The target is a DUF4911 domain-containing protein from Bacteria.

Target sequence: MRMDTITYRGIVDGSQIGYLNSIIDSYDGIAAVRTMDGPAGVIELWIAPEFEELVNTIIRDIADEIGLQSYYKASSRLSD

Starting binder, the first working design: MDFEKAIEELKSLENKSPKTQAEILLEIMEEALEAGKGSDYVDEIFDILMKVYEKAKNSGDEEALEILKRVIKAVKKALIEMYERALRRQ

In silico complex, binder last:
Amino acid sequence: MRMDTITYRGIVDGSQIGYLNSIIDSYDGIAAVRTMDGPAGVIELWIAPEFEELVNTIIRDIADEIGLQSYYKASSRLSD
Amino acid sequence: MDFEKAIEELKSLENKSPKTQAEILLEIMEEALEAGKGSDYVDEIFDILMKVYEKAKNSGDEEALEILKRVIKAVKKALIEMYERALRRQ
């Protein structure tokens, strides 16, 4: 498990969070999905730095399936 | 409202009850949205919101949790607006 990660924040369809988790977990160790509020679909992705581009490609590829409404890179205190 | 000062004061209250912190979070977020500045502060608010939400859950503070649900709705609105504006600039 990596200690330094890149954080993205997003809004998805809350009913699709399980699907999103399944997709991300299938790629051994690239990111973790954290749910702030399931019903509202508010989530974070804690992404291993070397996999940032891959994860963003996956998110774009499944954006319609997960009902993506917002997705942006959060500020990082440690890597700046 | 001086949002930077209000957020800094909220950070100094980290030892206060989750309900008190939730009430302040809600005020800041709602006023920022009304002023059209929700996206300016949402990252800092999000960080504080995560900490306060965990405190409220761990202590079983149902009043704080109800207030925090309203904060989450305001944060969601700000995040959606921020994303939509970013898409329009491309």
């Amino acid at each position: 498990m990596r200690m330094d990660t890149i954080t993205y924040r997003g809004i998805v369809d809350g009913s699709q969070i399980g699907y999103l988790n399944s997709i991300i977990d299938s790629y051994d160790g690239i990111a973790a999905v954290r749910t702030m509020d399931g019903p509202a679909g508010v989530i974070e992705l804690w992404i291993a730095p070397e996999f940032e581009e891959l994860v963003n490609t996956i998110i774009r590829d499944i954006a319609d399936e997960i009902g993506l409404q917002s997705y942006y890179k959060a500020s990082s205190r440690l890597s700046d | 409202m001086d949002f930077e000062k209000a957020i800094e004061e909220l950070k100094s209250l980290e030892n206060k009850s989750p309900k008190t912190q939730a009430e302040i979070l809600l005020e800041i977020m709602e006023e920022a949205l009304e002023a059209g500045k929700g996206s300016d502060y949402v990252d800092e608010i999000f960080d504080i919101l995560m900490k306060v939400y965990e405190k409220a859950k761990n202590s079983g503070d149902e009043e704080a949790l109800e207030i925090l649900k309203r904060v989450i709705k305001a944060v969601k609105k700000a995040l959606i607006e921020m994303y939509e504006r970013a898409l329009r600039r491309q």

Every structure and every binding effect described here is computed, not measured at the bench.

Round one takes D47, in the binder's third helix, and makes the change D47E. In the working design, D47 forms a salt bridge with the target's R9, a strand residue. The new side chain keeps the negative charge but is one carbon longer. D47E binding outlook: likely negative, by a plain margin. The model finds no placement for E47 that can be trusted, so there are no new contacts to compare. Since the charge is the same, the extra length is the likely trouble: the acid may no longer fit where the shorter one did. The working design stays as it is.

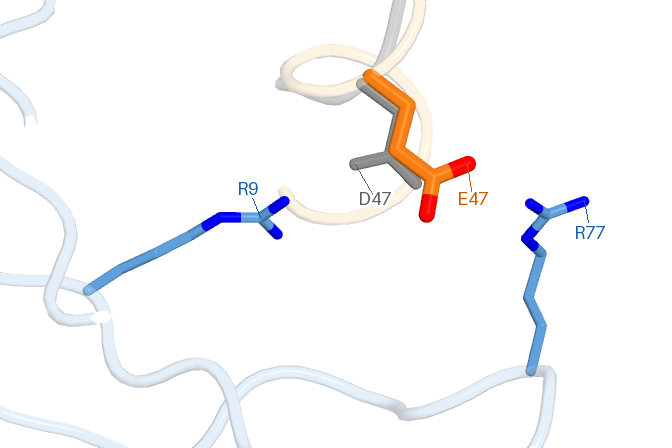
D47E laid onto the earlier design's pose, with the old side chain in gray, the new one in orange and the target's R9 and R77 in blue. These views use one predicted model apiece and draw its polar contacts as dashes; the text counts only contacts that most of the models share.

The next round moves one helical turn back to F46, also in helix 3, with the change F46T. F46 lies against four strand residues of the target: R9, M36, V42 and E44. Threonine is much smaller and has no ring. The F46T variant is scored against the working design, and its predicted binding is judged worse. No dependable pose comes out for T46. The probable reason is lost bulk: threonine has too little surface to cover what the phenylalanine covered. F46 is kept.

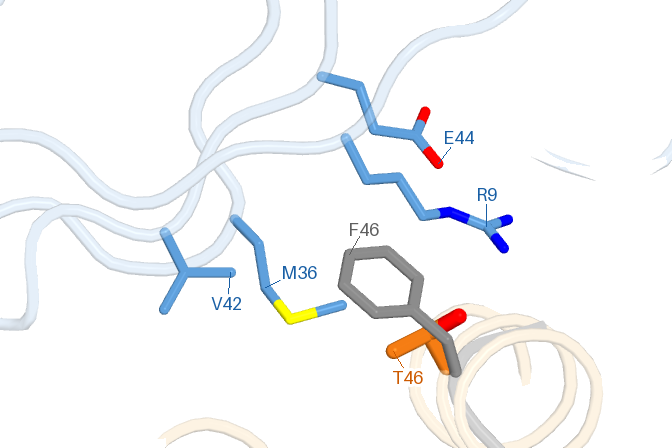
F46T laid onto the earlier design's pose, near the target's R9, M36, V42 and E44.

Now helix 4, and the change K76L. K76 does two jobs at once: it rests against the target's I11 and A40, and its side chain hydrogen-bonds to the backbone of A40. Leucine could still offer a greasy surface, but it has no polar group. In the K76L variant, recognition of the target is predicted to be poorer. The modelling gives no firm position for L76. The loss of that hydrogen bond is the simplest explanation, because leucine cannot form one from its side chain. The lysine stays in the working design.

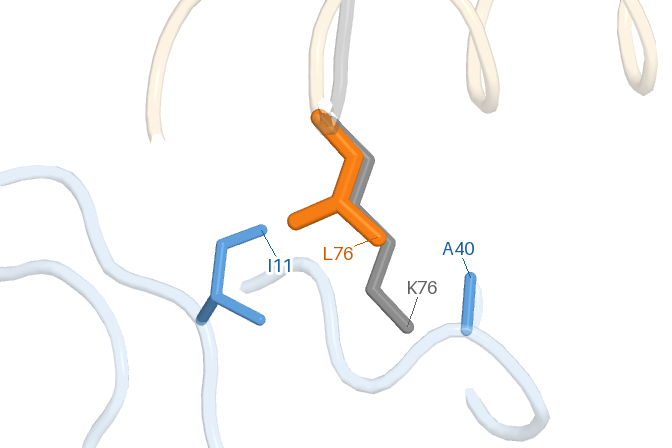
K76L laid onto the earlier design's pose, near the target's I11 and A40.

The following round is L79E, further along helix 4. L79 presses against the target's I11 and Y72, while its backbone hydrogen-bonds to S70. The change puts a negative charge where a hydrophobic side chain was. As far as binding the target goes, L79E is predicted to be detrimental. E79 has no reliable modelled contacts. A charged group is probably costly beside I11, which offers it nothing polar in return. L79 remains.

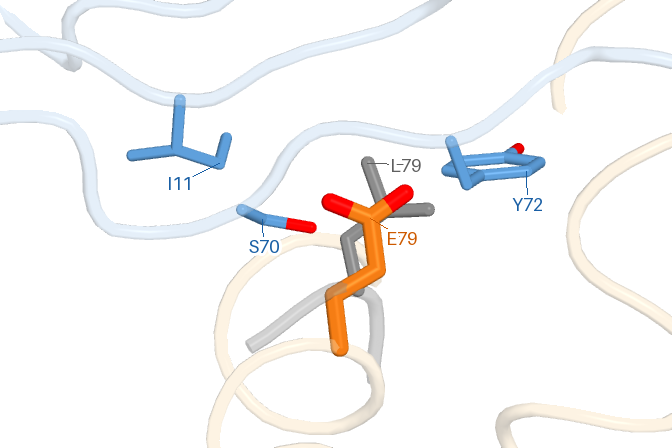
L79E laid onto the earlier design's pose, near the target's I11, S70 and Y72.

M29 is next, in helix 2, with the change M29Y. This residue has no steady contact with the target, so the change acts away from the interface. What M29Y does, basically, is boost predicted binding, and by a large margin. Y29 doesn't touch the target either. The differences appear elsewhere on the binder: D47 now also lies against the target's L78, and Y53 hydrogen-bonds to D37. An indirect effect through the binder's own packing is possible, but the contacts alone don't show how it would work. M29Y is carried forward, and the working design now has Y29.

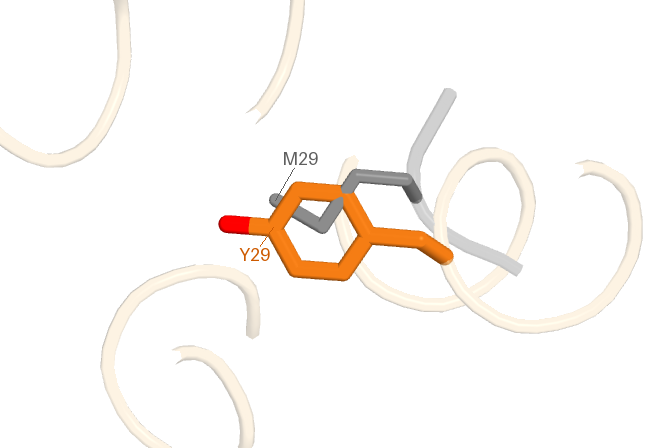
M29Y in the binder, with no target residue close enough to be drawn.

With Y29 in place, position 47 comes up again, this time as D47V. D47 still pairs with the target's R9 and touches L78, although it also sits near E44, another negative charge. Valine removes the charge altogether. D47V binding outlook: likely negative, and strongly so. V47 makes only slight contact with R9, and the neighboring D43 loses its packing against Y72. The missing salt bridge is the likely main cost; relief from the nearby E44 doesn't appear to make up for it. D47 stays.

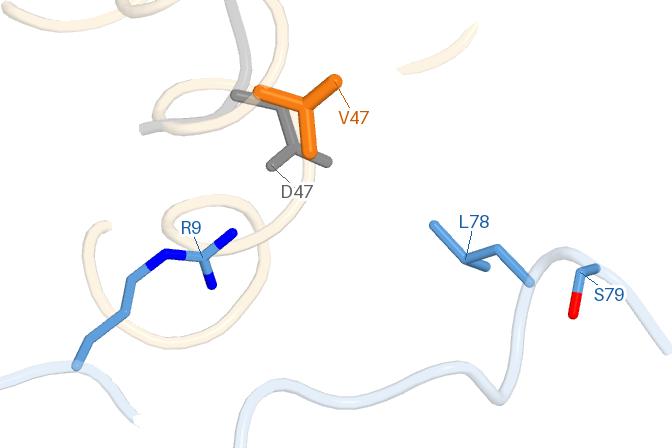
D47V near the target's R9, L78 and S79.

F46 also returns, with the gentler change F46Y. The phenylalanine still covers R9, M36, V42 and E44 on the target. Tyrosine keeps the ring and adds a hydroxyl group. The F46Y variant is scored against the working design, and its predicted binding is judged far worse. Y46 gets no pose worth reading contacts from. Because the aromatic ring is retained, the added polar hydroxyl is the natural suspect, as it may be poorly accommodated in this largely hydrophobic contact. The working design keeps F46.

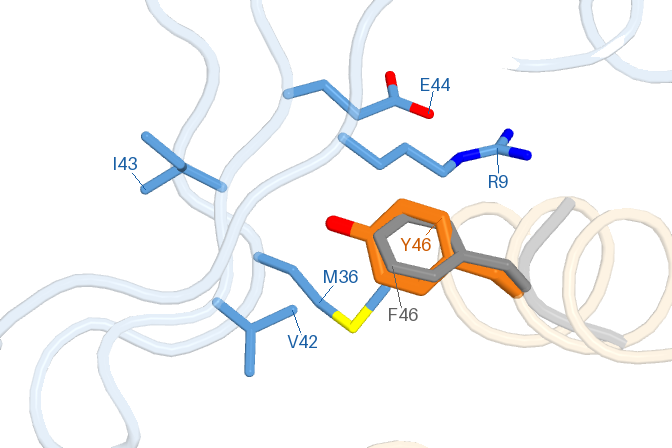
F46Y laid onto the earlier design's pose, near the target's R9, M36, V42, I43 and E44.

Position 53, in helix 3, gets the change Y53F. Y53 packs against the target's M36 and hydrogen-bonds to D37. This is the reverse of the previous swap: the ring stays and the hydroxyl goes. In the Y53F variant, recognition of the target is predicted to be much poorer. The model is not confident about where F53 sits. The likely loss is the polar link to D37, which phenylalanine cannot supply. Y53 is retained.

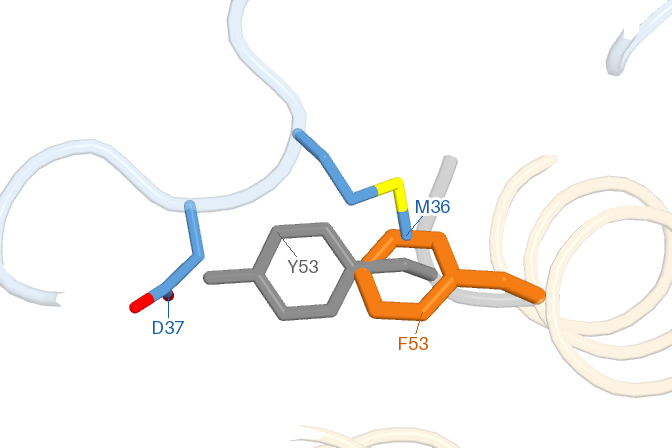
Y53F near the target's M36 and D37.

The change in the next round is E44K, at a helix 3 position on the edge of the contact. E44 of the binder (not to be confused with the target's own E44) only grazes the target's L78. Lysine reverses its charge. As far as binding the target goes, E44K is predicted to be detrimental, by a plain margin. K44 has no lasting contact with the target, while the adjacent D43 picks up a hydrogen bond to S75. That gain would not predict a worse result, and so the contacts leave this one unexplained. The binder's E44 stays.

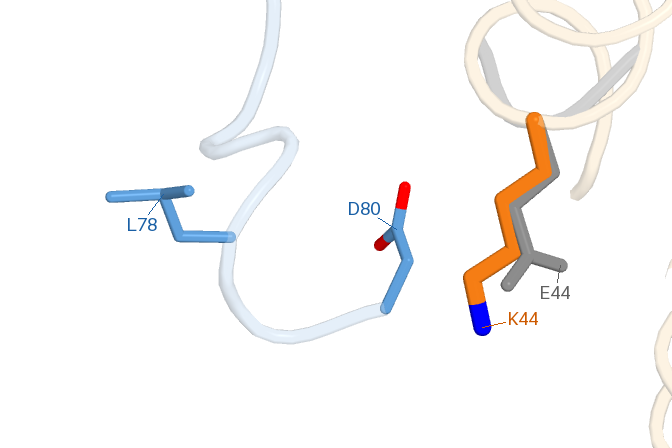
E44K near the target's L78 and D80.

D47 is tested once more, as D47L. Its contacts are the ones seen before: the salt bridge with the target's R9, packing on L78, and the uneasy closeness to E44. Leucine is larger than valine and just as uncharged. What D47L does, basically, is reduce predicted binding, by a large amount. No convincing placement emerges for L47. As with valine, the likely cause is the loss of the negative charge that pairs with R9, and leucine's extra bulk is no remedy. The working design is unchanged.

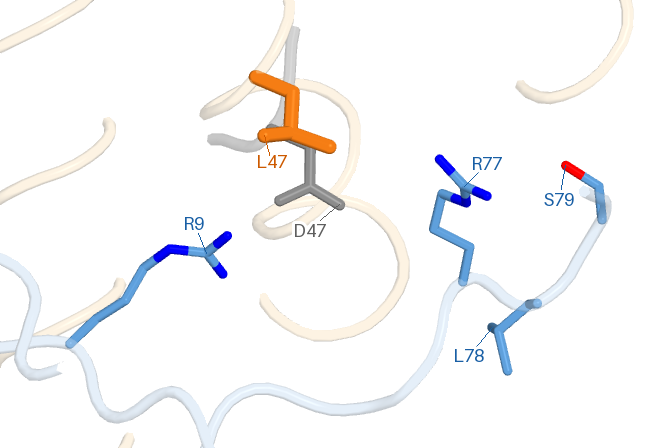
D47L near the target's R9, R77, L78 and S79.

Back in helix 4, the change is K76I. K76 still rests on the target's I11 and A40 and holds the backbone of A40 through its side chain. Isoleucine is hydrophobic and branched close to the helix. K76I binding outlook: likely negative, by a wide margin. I76 has no pose that can be relied on. The inference made for leucine fits here too: a purely hydrophobic side chain cannot replace lysine's hydrogen bond to A40. K76 remains.

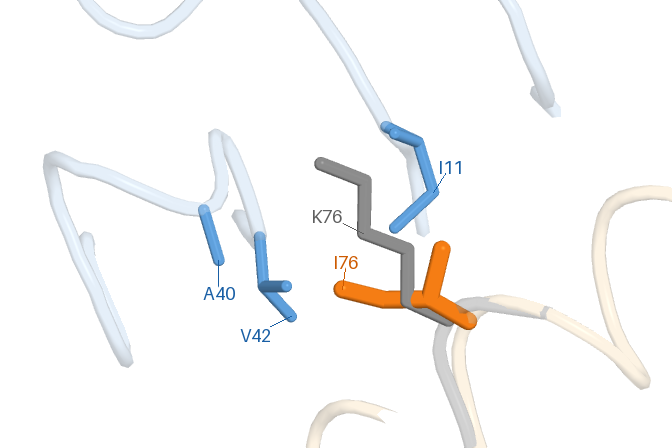
K76I laid onto the earlier design's pose, near the target's I11, A40 and V42.

This round makes two changes together, F46Y and L79N. F46 covers R9, M36, V42 and E44 on the target; L79 packs on I11 and Y72, with its backbone hydrogen-bonded to S70. Both changes bring a polar group to a mostly hydrophobic contact. The F46Y, L79N variant is scored against the working design, and its predicted binding is judged far worse. Neither new residue is placed with confidence. F46Y alone has already fared badly, but L79N has not been tried by itself, so its share is unknown. Neither change is kept.

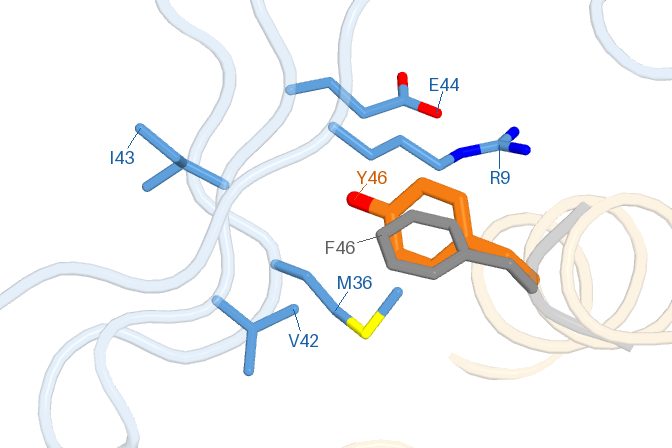
F46Y, from the paired variant, laid onto the earlier design's pose near the target's R9, M36, V42, I43 and E44.

Another pair follows: M50F in helix 3 and Y83L in helix 4. M50 lies against the target's M36 and E44, and Y83 against Q69, S70 and Y71. One change brings in a rigid ring, and the other removes one. In the M50F, Y83L variant, recognition of the target is predicted to be much poorer. The contacts of F50 and L83 can't be read with any certainty. A stiffer side chain at 50 or a missing ring at 83 could be responsible, and this round can't separate them. M50 and Y83 both stay.

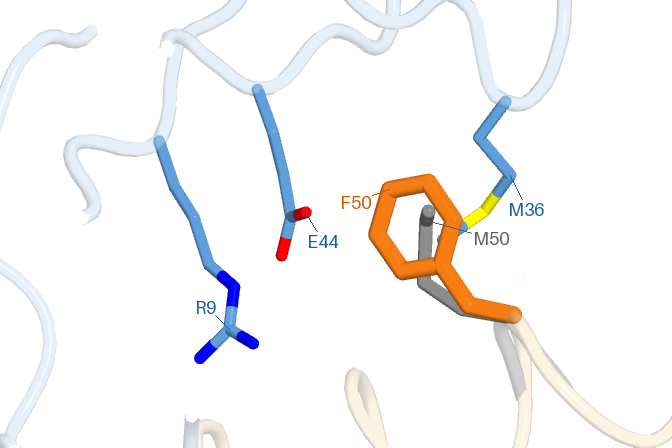
M50F, from the paired variant, laid onto the earlier design's pose near the target's R9, M36 and E44.

L79 is then changed alone, to methionine: L79M. The leucine touches I11 and Y72 of the target, and its backbone hydrogen-bonds to S70. Methionine is also hydrophobic, but longer and more flexible. As far as binding the target goes, L79M is predicted to be strongly beneficial. M79 keeps I11, Y72 and the backbone hydrogen bond to S70, and adds packing on R9 and G10. Elsewhere, D43 gains a backbone hydrogen bond to R9, while M50 lets go of M36. The longer side chain's wider reach is the likely benefit. L79M joins Y29 in the working design.

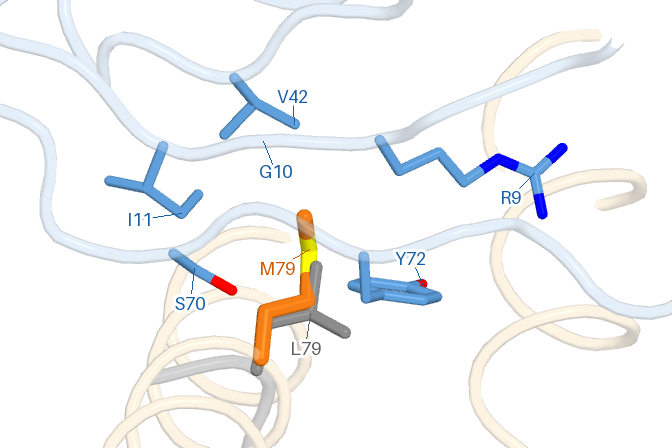
L79M near the target's R9, G10, I11, V42, S70 and Y72.

The next round pairs Y53K in helix 3 with A78G in helix 4. Y53 packs on M36 and D37 of the target and hydrogen-bonds to D37; A78 has no steady contact with the target. What Y53K and A78G do together, basically, is boost predicted binding, by a plain margin. K53 forms a salt bridge with D37, and its side chain hydrogen-bonds to the backbone of M36. G78 still touches nothing on the target. Around them, M50 regains M36 but drops E44, K76 and M79 both reach V42, L49 loses M36, and I80 loses Q69. Opposite charges at K53 and D37 offer a plausible reason, but A78G was not tested apart, so the credit can't be assigned. Both changes are carried forward.

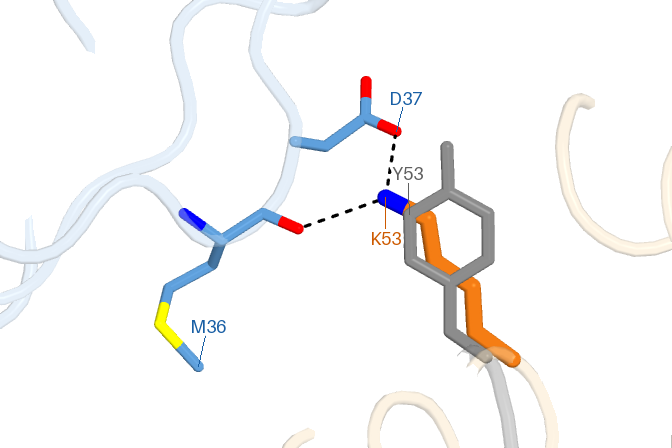
Y53K, from the paired variant, near the target's M36 and D37.

Y83, near the end of helix 4, now gets the change Y83K. The tyrosine packs against the target's Q69, S70 and Y71. Lysine is long and charged, but has no ring. Y83K binding outlook: likely negative, by a plain margin. K83 has only glancing contact with S70 and Y71, and none with Q69. L49 regains M36 and M50 regains E44, which evidently doesn't compensate. The lost aromatic surface is the likely reason. Y83 stays in the working design.

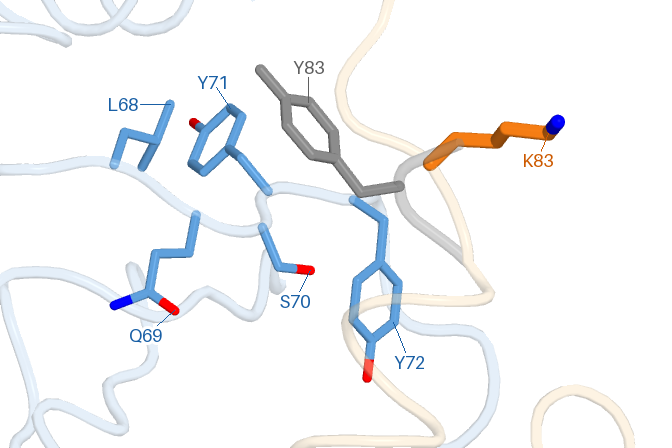
Y83K near the target's L68, Q69, S70, Y71 and Y72.

The best design overall is therefore the one carrying M29Y, L79M, Y53K and A78G, and it is predicted to bind far better than the starting binder.

Final design: MDFEKAIEELKSLENKSPKTQAEILLEIYEEALEAGKGSDYVDEIFDILMKVKEKAKNSGDEEALEILKRVIKAVKKGMIEMYERALRRQ

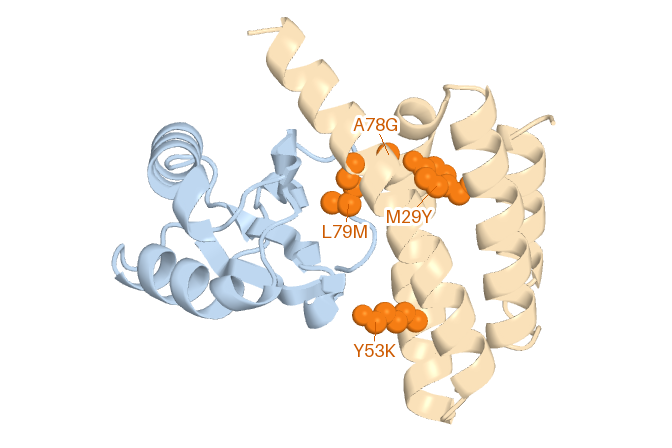
The whole final complex, with the target in pale blue, the binder in pale orange and the side chains that differ from the start as orange spheres.

Taken together, the predictions favor a binder that meets this target with helices 3 and 4 and matches each side chain to its surroundings. At 47 they favor aspartate, facing R9: the longer acid and both uncharged replacements score worse. At 46 they favor phenylalanine over the broad patch of R9, M36, V42 and E44, where neither a small polar residue nor an added hydroxyl does well. At 76, lysine is preferred for combining packing with a hydrogen bond to the backbone of A40, which leucine and isoleucine can't copy.

Position 79 wants a long, flexible hydrophobic side chain. Methionine beats leucine there, glutamate scores worse, and asparagine was seen only alongside F46Y. Position 53 seems to need a polar partner for D37: losing tyrosine's hydroxyl hurts, and lysine looks promising, though it arrived together with A78G. Position 83 favors tyrosine over lysine, while leucine there, like phenylalanine at 50, was tested only as part of a pair. Binder residue 44 is better left as glutamate, for reasons the contacts don't reveal. The gain from M29Y is a reminder that a residue that never touches the target can still matter to the prediction.